Fitting an antibody to the loops of a Pseudomonas HIT family protein

A site made largely of loops poses an awkward chemical problem: exposed backbone groups and histidines offer hydrogen bonds, while the methionines, leucines and prolines beside them offer nonpolar surface. An antibody Fv faced this mixture on its target, a HIT family protein from Pseudomonas. All structures and binding effects here were model predictions, and experiments might show something different.

Target sequence: MKIDPAFILHETEHWQLNHHLASRLPGYLMLGAKTPAHSLAHMPPAALAELGGLMAMTQRVMEAHLHPKWLYISRYGHMPGLPLHFHFIPVYDWVEQLFWRDERYRVLQ

Starting antibody: VH: QVQLQQSAAELARPGASVKMSCKASGYTFTDTSIHWVKQRPGQGLEWIGYIEPYSGYTEYNQNFKDKTTLTADKSSSTAYMQLNSLTSEDSAVYYCARVEWYSPMQYWGQGTLVTVSA VL: DIVLTQSPASLAVSLGQRATISCRASESLSMGGLSLVNWFQQTPGQPPKLLIYGASNLASGVPARFSGSGSGTDFSLNIHPMEEDDTAMYFCQQNFDWPLTFGGGTKLEIK

Computed backbone of the complex, before any changes:
């Protein structure tokens, strides 16, 4: 699936950082691999070498501009039609107050 | 200028093995995966499996797991498929296709015809 | 394995008219606003040619008279206006889950 260039925030030789295509959560980012591997264990060392710095840079930018209460970094998606990618999910205090402070939802934690 | 050049047609007897090639040019071979697809005469398309050329990692359609072996040679930018224990059911055209970042099977080889006859 | 059922198996369309080919999946091929369905054209003696990817995106070099639509389990390829060069086999394909699977194909010809 080709990403609309307007959604692309940063790009390196081995990775692309872009906005989540369908989420309404402000600042939800995706870091996708350009290599064909569907497992980190199969990636060339050059791609792995870029990864830690890109994750740290992404977190710094998100913290500086979005001020999230928490930032979750998750690897999901094993679909053959998508590259391996990481989700950078900002959780804001107002999101927590809507979900986790509601008495009806505390029993589900 | 991306090209996938497949090896010449094969004529084989039942029980034999054949090994065909798919030579890539016009791009960095290890930046993409190579998928293999079977098409019997007048029939549809069947996905065989794929290889990630950098690591040599392979996945197979379960129907082909015991029939096929996929390999790649990075130094020659060539992917290979070996078919074992041939039967008449293996008579088909076999395609290789390049899959890259966000682009499904856009580039295909011309196909290798395998004919299995007694 | 995800089964893709194409209909019709064969279709004849007059020049200039609309051809519509259906592909129905045994399970949803959509997630997060993305639909992982592709369409291929194949003329005899040639490899398949990518027409549409991601259900609705036109592949490079493909005429605008081809279009794709759908979501969930139901997808369509439209050709309008039908031209002589469009006589071919057409296949849908999913890359949503392993193994990759193709539809059984639709033969399209001029009426």
């Amino acid at each position: 699936m080709k990403i609309d260039p307007a959604f692309i925030l940063h790009e390196t030789e081995h990775w692309q950082l872009n906005h989540h295509l369908a989420s309404r959560l402000p600042g939800y980012l995706m870091l996708g691999a350009k290599t064909p591997a569907h497992s980190l264990a199969h990636m060339p060392p050059a791609a792995l070498a870029e990864l830690g710095g890109l994750m740290a840079m992404t977190q710094r930018v998100m913290e500086a501009h979005l001020h999230p209460k928490w930032l979750y970094i998750s690897r999901y998606g094993h679909m053959p039609g998508l590259p391996l990618h990481f989700h950078f999910i900002p959780v804001y205090d107002w999101v927590e107050q809507l979900f986790w402070r509601d008495e009806r939802y505390r029993v589900l934690q | 200028q991306v090209q996938l050049q497949q090896s010449a047609a094969e004529l084989a007897r039942p029980g034999a093995s054949v090994k065909m090639s798919c030579k890539a040019s016009g791009y960095t071979f290890t930046d993409t995966s190579i998928h293999w697809v079977k098409q019997r005469p007048g029939q549809g398309l069947e996905w065989i499996g794929y290889i990630e050329p950098y690591s040599g990692y392979t996945e197979y359609n379960q129907n082909f797991k015991d029939k096929t072996t996929l390999t790649a040679d990075k130094s020659s930018s060539t992917a290979y498929m070996q078919l074992n224990s041939l039967t008449s059911e293996d008579s088909a055209v076999y395609y290789c296709a390049r899959v890259e970042w966000y682009s499904p099977m856009q580039y295909w080889g011309q196909g290798t015809l395998v004919t299995v006859s007694a | 394995d995800i089964v893709l059922t194409q209909s019709p198996a064969s279709l004849a369309v007059s020049l200039g008219q609309r051809a519509t080919i259906s592909c129905r999946a045994s399970e949803s091929l959509s997630m997060g606003g993305l639909s992982l369905v592709n369409w291929f054209q194949q003329t005899p003696g040639q490899p398949p040619k990518l027409l549409i990817y991601g259900a609705s995106n036109l592949a490079s070099g493909v005429p605008a008279r081809f279009s794709g639509s759908g979501s969930g389990t139901d997808f369509s390829l439209n050709i309008h206006p039908m031209e002589e060069d469009d006589t071919a086999m057409y296949f849908c394909q999913q890359n949503f889950d392993w193994p990759l699977t193709f539809g059984g194909g639709t033969k399209l010809e001029i009426k």

Numbering ran sequentially along each chain. Antibody residues are marked heavy or light, and all others belong to the target. At the start, heavy CDR-H2 lay along the target stretch from A37 to P45, heavy CDR-H3 reached M1, K2, Q16, K34 and P83, and the light chain covered the loop from M79 to L82. Each round made its swaps in the best design so far, called the template.

Round 1. Heavy Y50S and light N57Y left predicted affinity about the same. Serine gave up the heavy tyrosine's slight touch on target H38, while the new tyrosine in light CDR-L2 settled against M1. Heavy W101 gained a hydrogen bond to the A33 backbone, but heavy E52 lost its contacts with A37, H38 and H42. Gains and losses may have cancelled, and the template was unchanged.

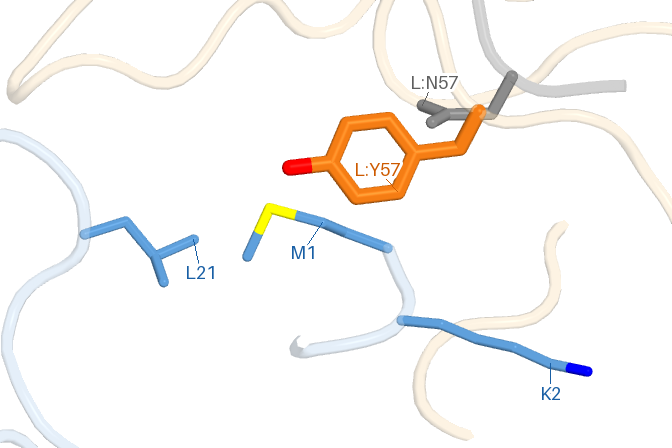
Light N57Y near target M1, K2 and L21, with the old side chain gray, the new one orange and target residues blue. Throughout, dashed lines are the polar contacts of just the one model drawn; some don't hold up in repeat predictions, and the text doesn't count them.

Round 2. With heavy E52N and light G33L, predicted affinity fell. The glutamate had rested against target A37 and hydrogen-bonded to H42 and the H38 backbone; the shorter, neutral asparagine bonded only to the H42 backbone. The leucine added packing on A22, apparently too little to compensate. Neither swap was kept.

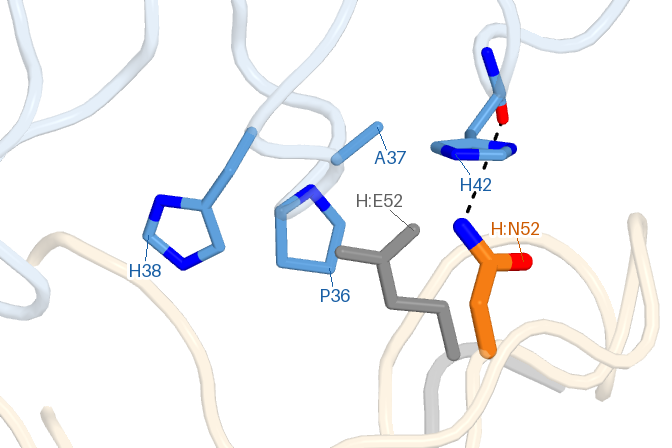
Heavy E52N with target P36, A37, H38 and H42.

Round 3. Heavy Y57N, heavy W101D and light G32F were strongly disfavored by the calculation and dropped. The variant could not be placed reliably, so its contacts were unknown. In the template, heavy Y57 had lain against target H42, and heavy W101 against Q16, K34 and P83. Trading both rings for small polar groups plausibly cost that packing, though phenylalanine in place of a glycine near A22 may also have contributed.

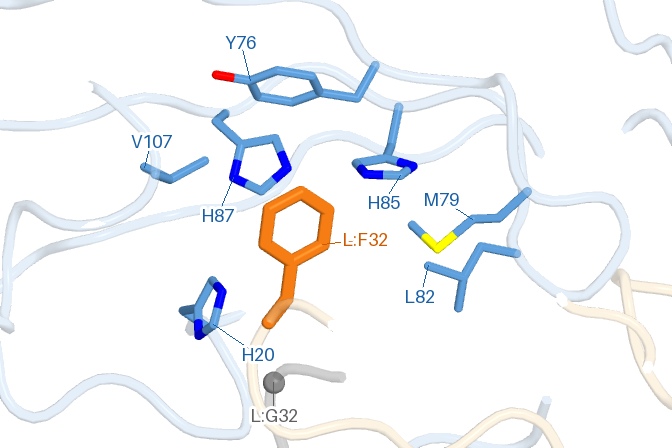
Light G32F with target residues including H20, M79, L82 and H87.

Round 4. Heavy S33G, light L34Y and light Y53F made no clear difference to predicted affinity and were not retained. Glycine, like serine, only grazed target P36. The new tyrosine kept the leucine's contacts with L21 and L82 but not M1, while the ring at light framework position 53 shifted from K2 to M1. Nonpolar cover thus seemed mostly redistributed, although heavy E52 lost its hydrogen bond to H42.

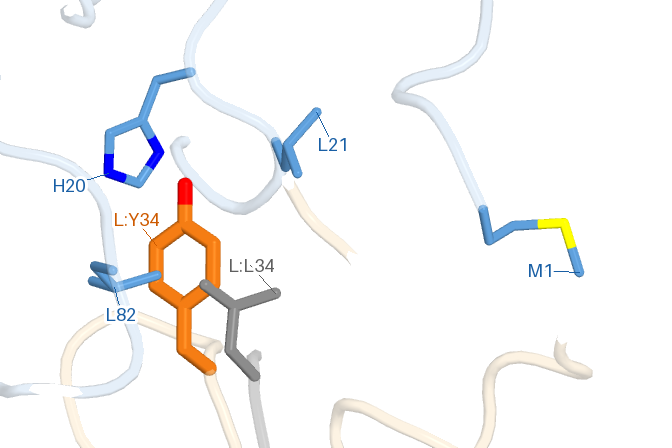
Light L34Y beside target M1, H20, L21 and L82.

Round 5. Heavy D31Y with light L34Y was expected to bind about as well as the template, which stayed in place. In heavy CDR-H1, an aspartate that skimmed target K34 and P36 became a tyrosine lying against H14, T35 and P44. The light tyrosine preserved the packing on M1, L21 and L82. The contacts did not explain why the added surface brought no benefit.

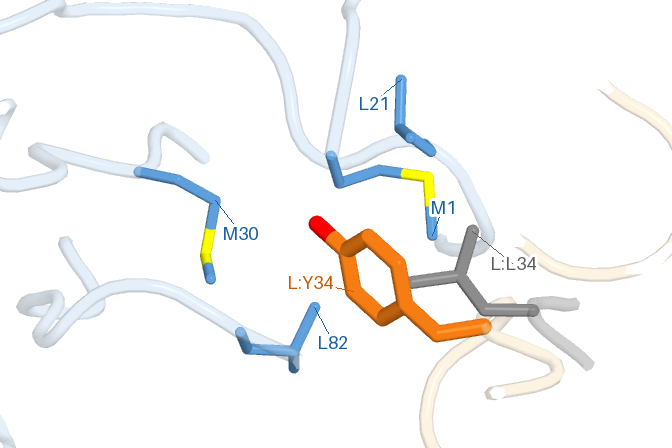
Light L34Y among target M1, L21, M30 and L82.

Round 6. Heavy S55A, light N95R and light W98R were expected to reduce affinity sharply, and all were discarded. No trustworthy bound arrangement emerged. Previously, heavy S55 had touched target H42, light N95 had bonded backbone to backbone with G81, and light W98 had covered H38 and P80 while bonding to the H78 backbone. Two long cations probably suited this close CDR-L3 fit poorly, although no swap was tested alone.

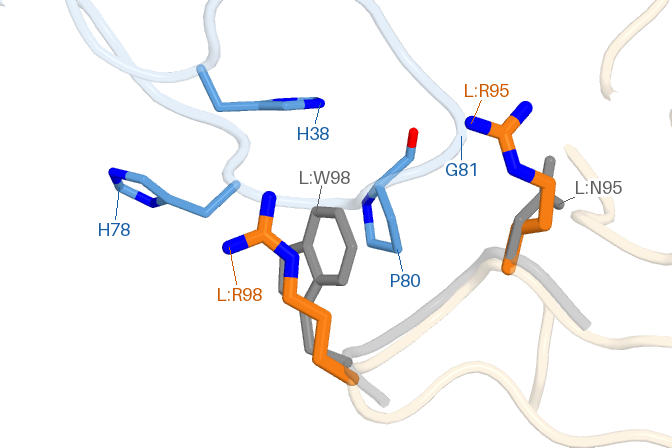
Light N95R and light W98R, laid onto the earlier design's pose, with target H38, H78, P80 and G81.

Round 7. Heavy Y50P and light L36F gave what was expected to be a weaker binder, so the template stood. Phenylalanine met target M79, G81 and L82 as leucine had, but neighboring light L34 lost L82. Proline gave up a faint contact with H38, and heavy E52 switched a hydrogen bond from H42 to H38. Lacking a backbone NH, proline may have disturbed the base of CDR-H2.

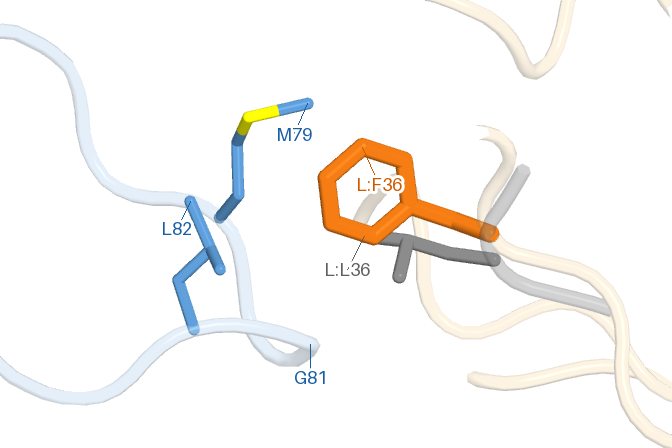
Light L36F with target M79, G81 and L82.

Round 8. After heavy T30F, heavy W101F, heavy Y102L and light F96Q, predicted affinity fell steeply. The discarded variant had no dependable placement on the target. Heavy T30 had scarcely reached P36, but the other positions had supplied aromatic packing: heavy W101 on Q16, K34 and P83, heavy Y102 on M1 and K2, and light F96 on M79. Shrinking or removing these rings together probably sacrificed too much fitted surface.

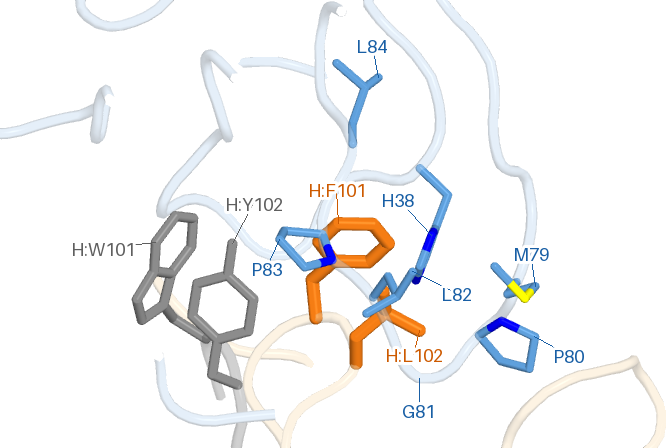
Heavy W101F and heavy Y102L, laid onto the earlier design's pose, with target H38 and M79 through L84.

Round 9. Light M31H and light G32D were favored by the calculation, and both entered the template. Histidine preserved the methionine's packing on target M79. The glycine had only brushed A22, whereas aspartate also came within light contact of H20 and H87. A carboxylate near histidines could offer favorable polar interactions, and replacing glycine could stiffen CDR-L1, but the effects of the two swaps were not separated.

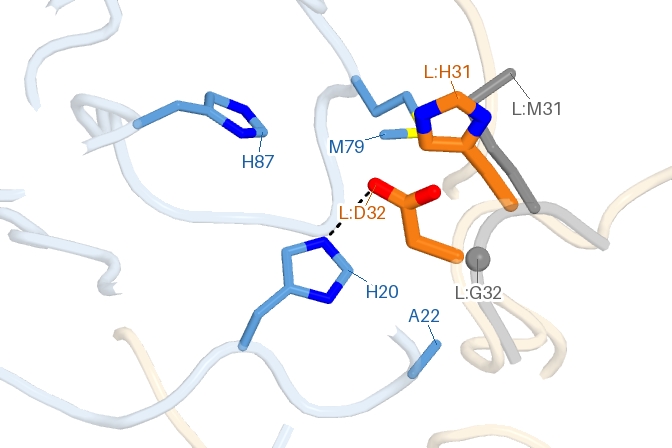
Light G32D and light M31H with target H20, A22, M79 and H87.

Round 10. Heavy E52N and light L36F were expected to reduce affinity relative to the new template and were set aside. Asparagine again exchanged contacts with target A37 and H38 for a bond to the H42 backbone. Phenylalanine again kept the leucine's partners while light L34 lost L82. New hydrogen bonds from heavy S55 to H42 and from light W98 to the H78 backbone apparently did not offset these losses.

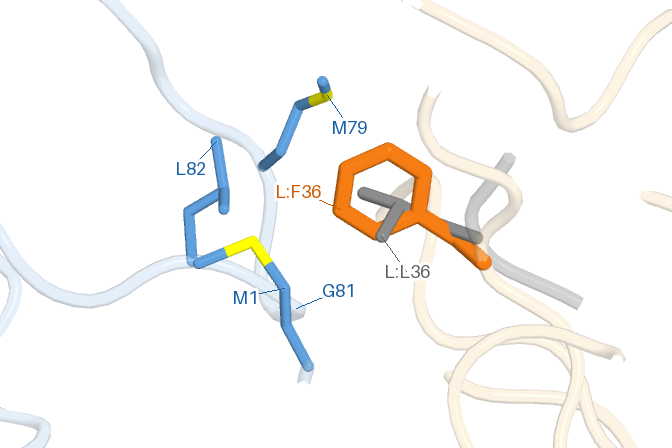
Light L36F near target M1, M79, G81 and L82.

Round 11. Heavy E52T, the reversion light H31M, light L36E and light L100E produced what was expected to be a far weaker binder, and none was kept. Its position on the target was too uncertain to assign contacts. The two leucines had covered target M79 through L82, so glutamates there would probably bury charge against a nonpolar loop. Threonine may also have been too short to reach A37 and H38.

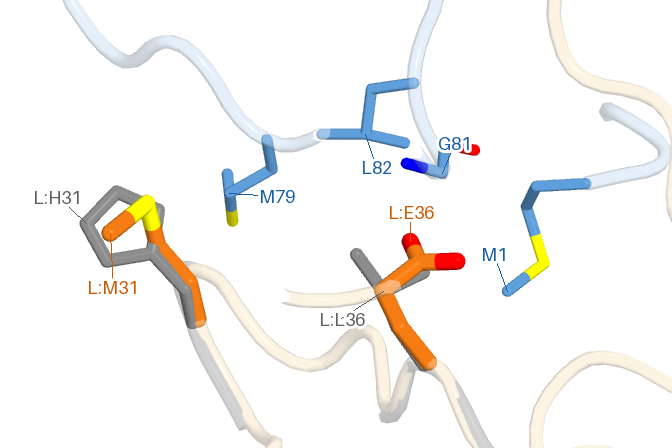
Light L36E and light H31M, laid onto the earlier design's pose, with target M1, M79, G81 and L82.

Round 12. Heavy Y50H, heavy Y57L and light Y53W were disfavored by the calculation, leaving the template as it was. Leucine still met target H42, tryptophan still met M1 and K2, and histidine gave up only a marginal touch on H38. Elsewhere, however, heavy E52 lost A37, heavy W101 lost Q16 and light L34 lost M1. The new shapes may have kept their own partners while unsettling the wider fit.

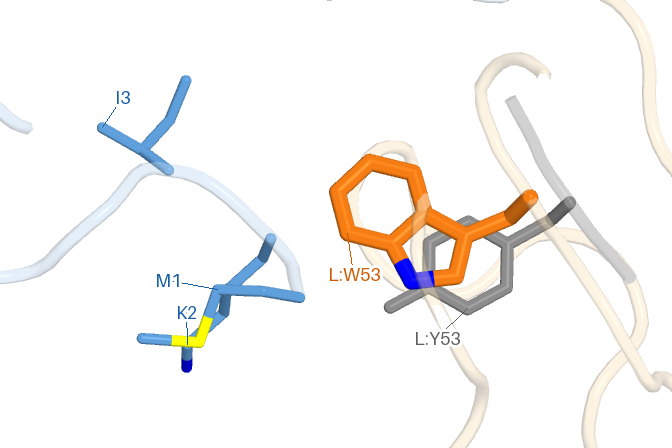
Light Y53W beside target M1, K2 and I3.

Round 13. With heavy S33N, light A55G and light D97K, predicted affinity rose, and all three were carried forward. Where serine had hardly reached target P36, the longer asparagine packed against it and hydrogen-bonded to its backbone. Heavy Y50 gained packing on H38, and heavy W101 traded Q16 and K34 for P36 and a bond to the T35 backbone, while heavy Y54 lost P45. Light position 55 stayed out of steady contact and light position 97 still only skimmed P80, making asparagine the likeliest, though unproven, contributor.

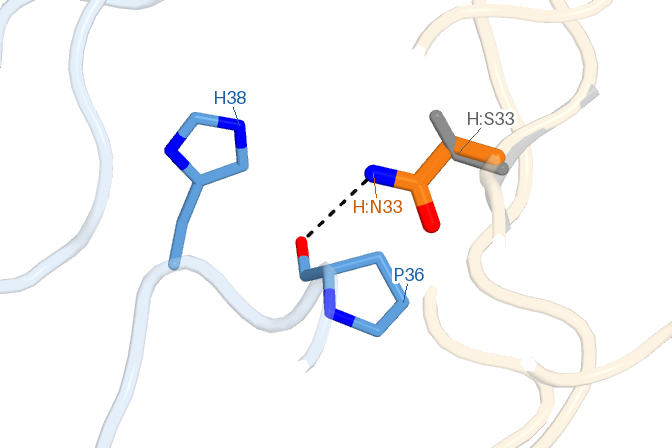
Heavy S33N with target P36 and H38.

Round 14. Heavy E100T, heavy Y102N, heavy Q106D and light L36F were expected to enhance affinity and joined the template. In CDR-H3, threonine just reached target P36, asparagine replaced the tyrosine's packing on M1 and K2 with a backbone-to-backbone bond to M1, and aspartate made no steady contact. Phenylalanine added M1 to its packing on M79, G81 and L82, and this time light L34 kept L82. Heavy E52 and heavy Y57 gained contact with H38 as heavy Y50 lost it, and the bonds from heavy E52 to H42 and heavy W101 to T35 disappeared. Since light L36F had twice appeared in disfavored variants, its value may have depended on context, perhaps on room freed near M1 by heavy Y102N.

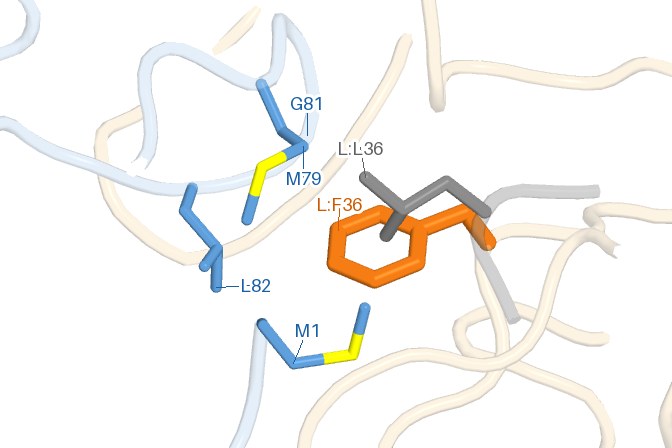
Light L36F alongside target M1, M79, G81 and L82.

Round 15. Heavy Y57K, light D32E, light Y53W and light G54R lowered predicted affinity and were not adopted. Light D32 by now packed against and hydrogen-bonded to target H20, and glutamate did likewise. Tryptophan retained K2, and arginine made fuller contact with M1 than glycine had. Lysine kept H42 but lost H38, and heavy E52 also lost its packing and hydrogen bonds there. This probably outweighed the packing gained by heavy Y54 on P45 and light W98 on H38.

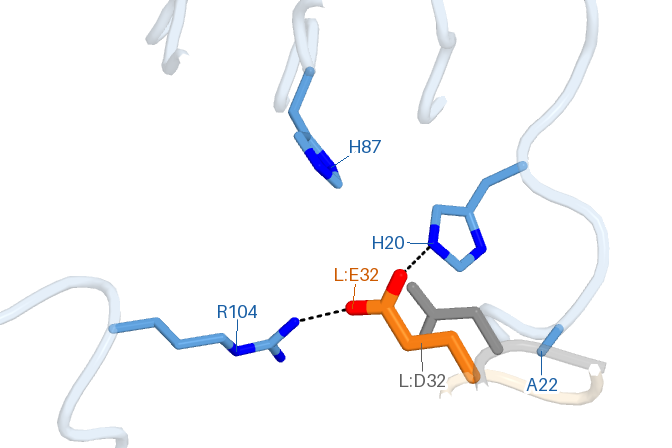
Light D32E with target H20, A22, H87 and R104.

The best design was the template from round 14, carrying heavy S33N, E100T, Y102N and Q106D, and light M31H, G32D, L36F, A55G and D97K. It was expected to be a much stronger binder than the start, although its interface was modelled with only moderate confidence.

Final antibody: VH: QVQLQQSAAELARPGASVKMSCKASGYTFTDTNIHWVKQRPGQGLEWIGYIEPYSGYTEYNQNFKDKTTLTADKSSSTAYMQLNSLTSEDSAVYYCARVTWNSPMDYWGQGTLVTVSA VL: DIVLTQSPASLAVSLGQRATISCRASESLSHDGLSFVNWFQQTPGQPPKLLIYGGSNLASGVPARFSGSGSGTDFSLNIHPMEEDDTAMYFCQQNFKWPLTFGGGTKLEIK

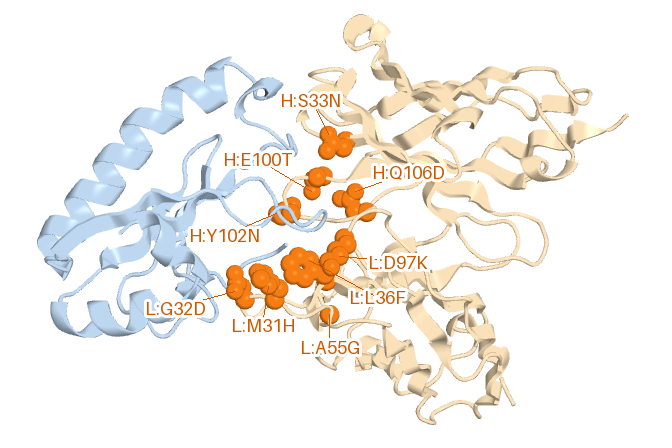
The whole final complex, with the target pale blue, the binder pale orange and side chains that differ from the start as orange spheres.

Overall, the predictions favored nonpolar cover for the target loop from M79 to L82, supplied by light L34, F36, F96, W98 and L100, with the backbone of light N95 bonded to G81. Tyrosine appeared tolerated at light position 34. Around this patch they favored polar groups of suitable reach: heavy N33 at the P36 backbone, heavy E52 at H38, and light D32 at H20, accompanied by light H31 on M79. The favored designs also kept the rings of heavy Y57 against H42 and heavy W101 against P83, whereas heavy position 102 could be small and meet M1 through its backbone.

The calculation disfavored variants that put charge at light positions 36, 95, 98 or 100, shortened heavy E52, replaced heavy Y57 or heavy W101, or enlarged light Y53 to tryptophan. Because every round combined swaps, these predicted preferences applied most securely to the combinations tried.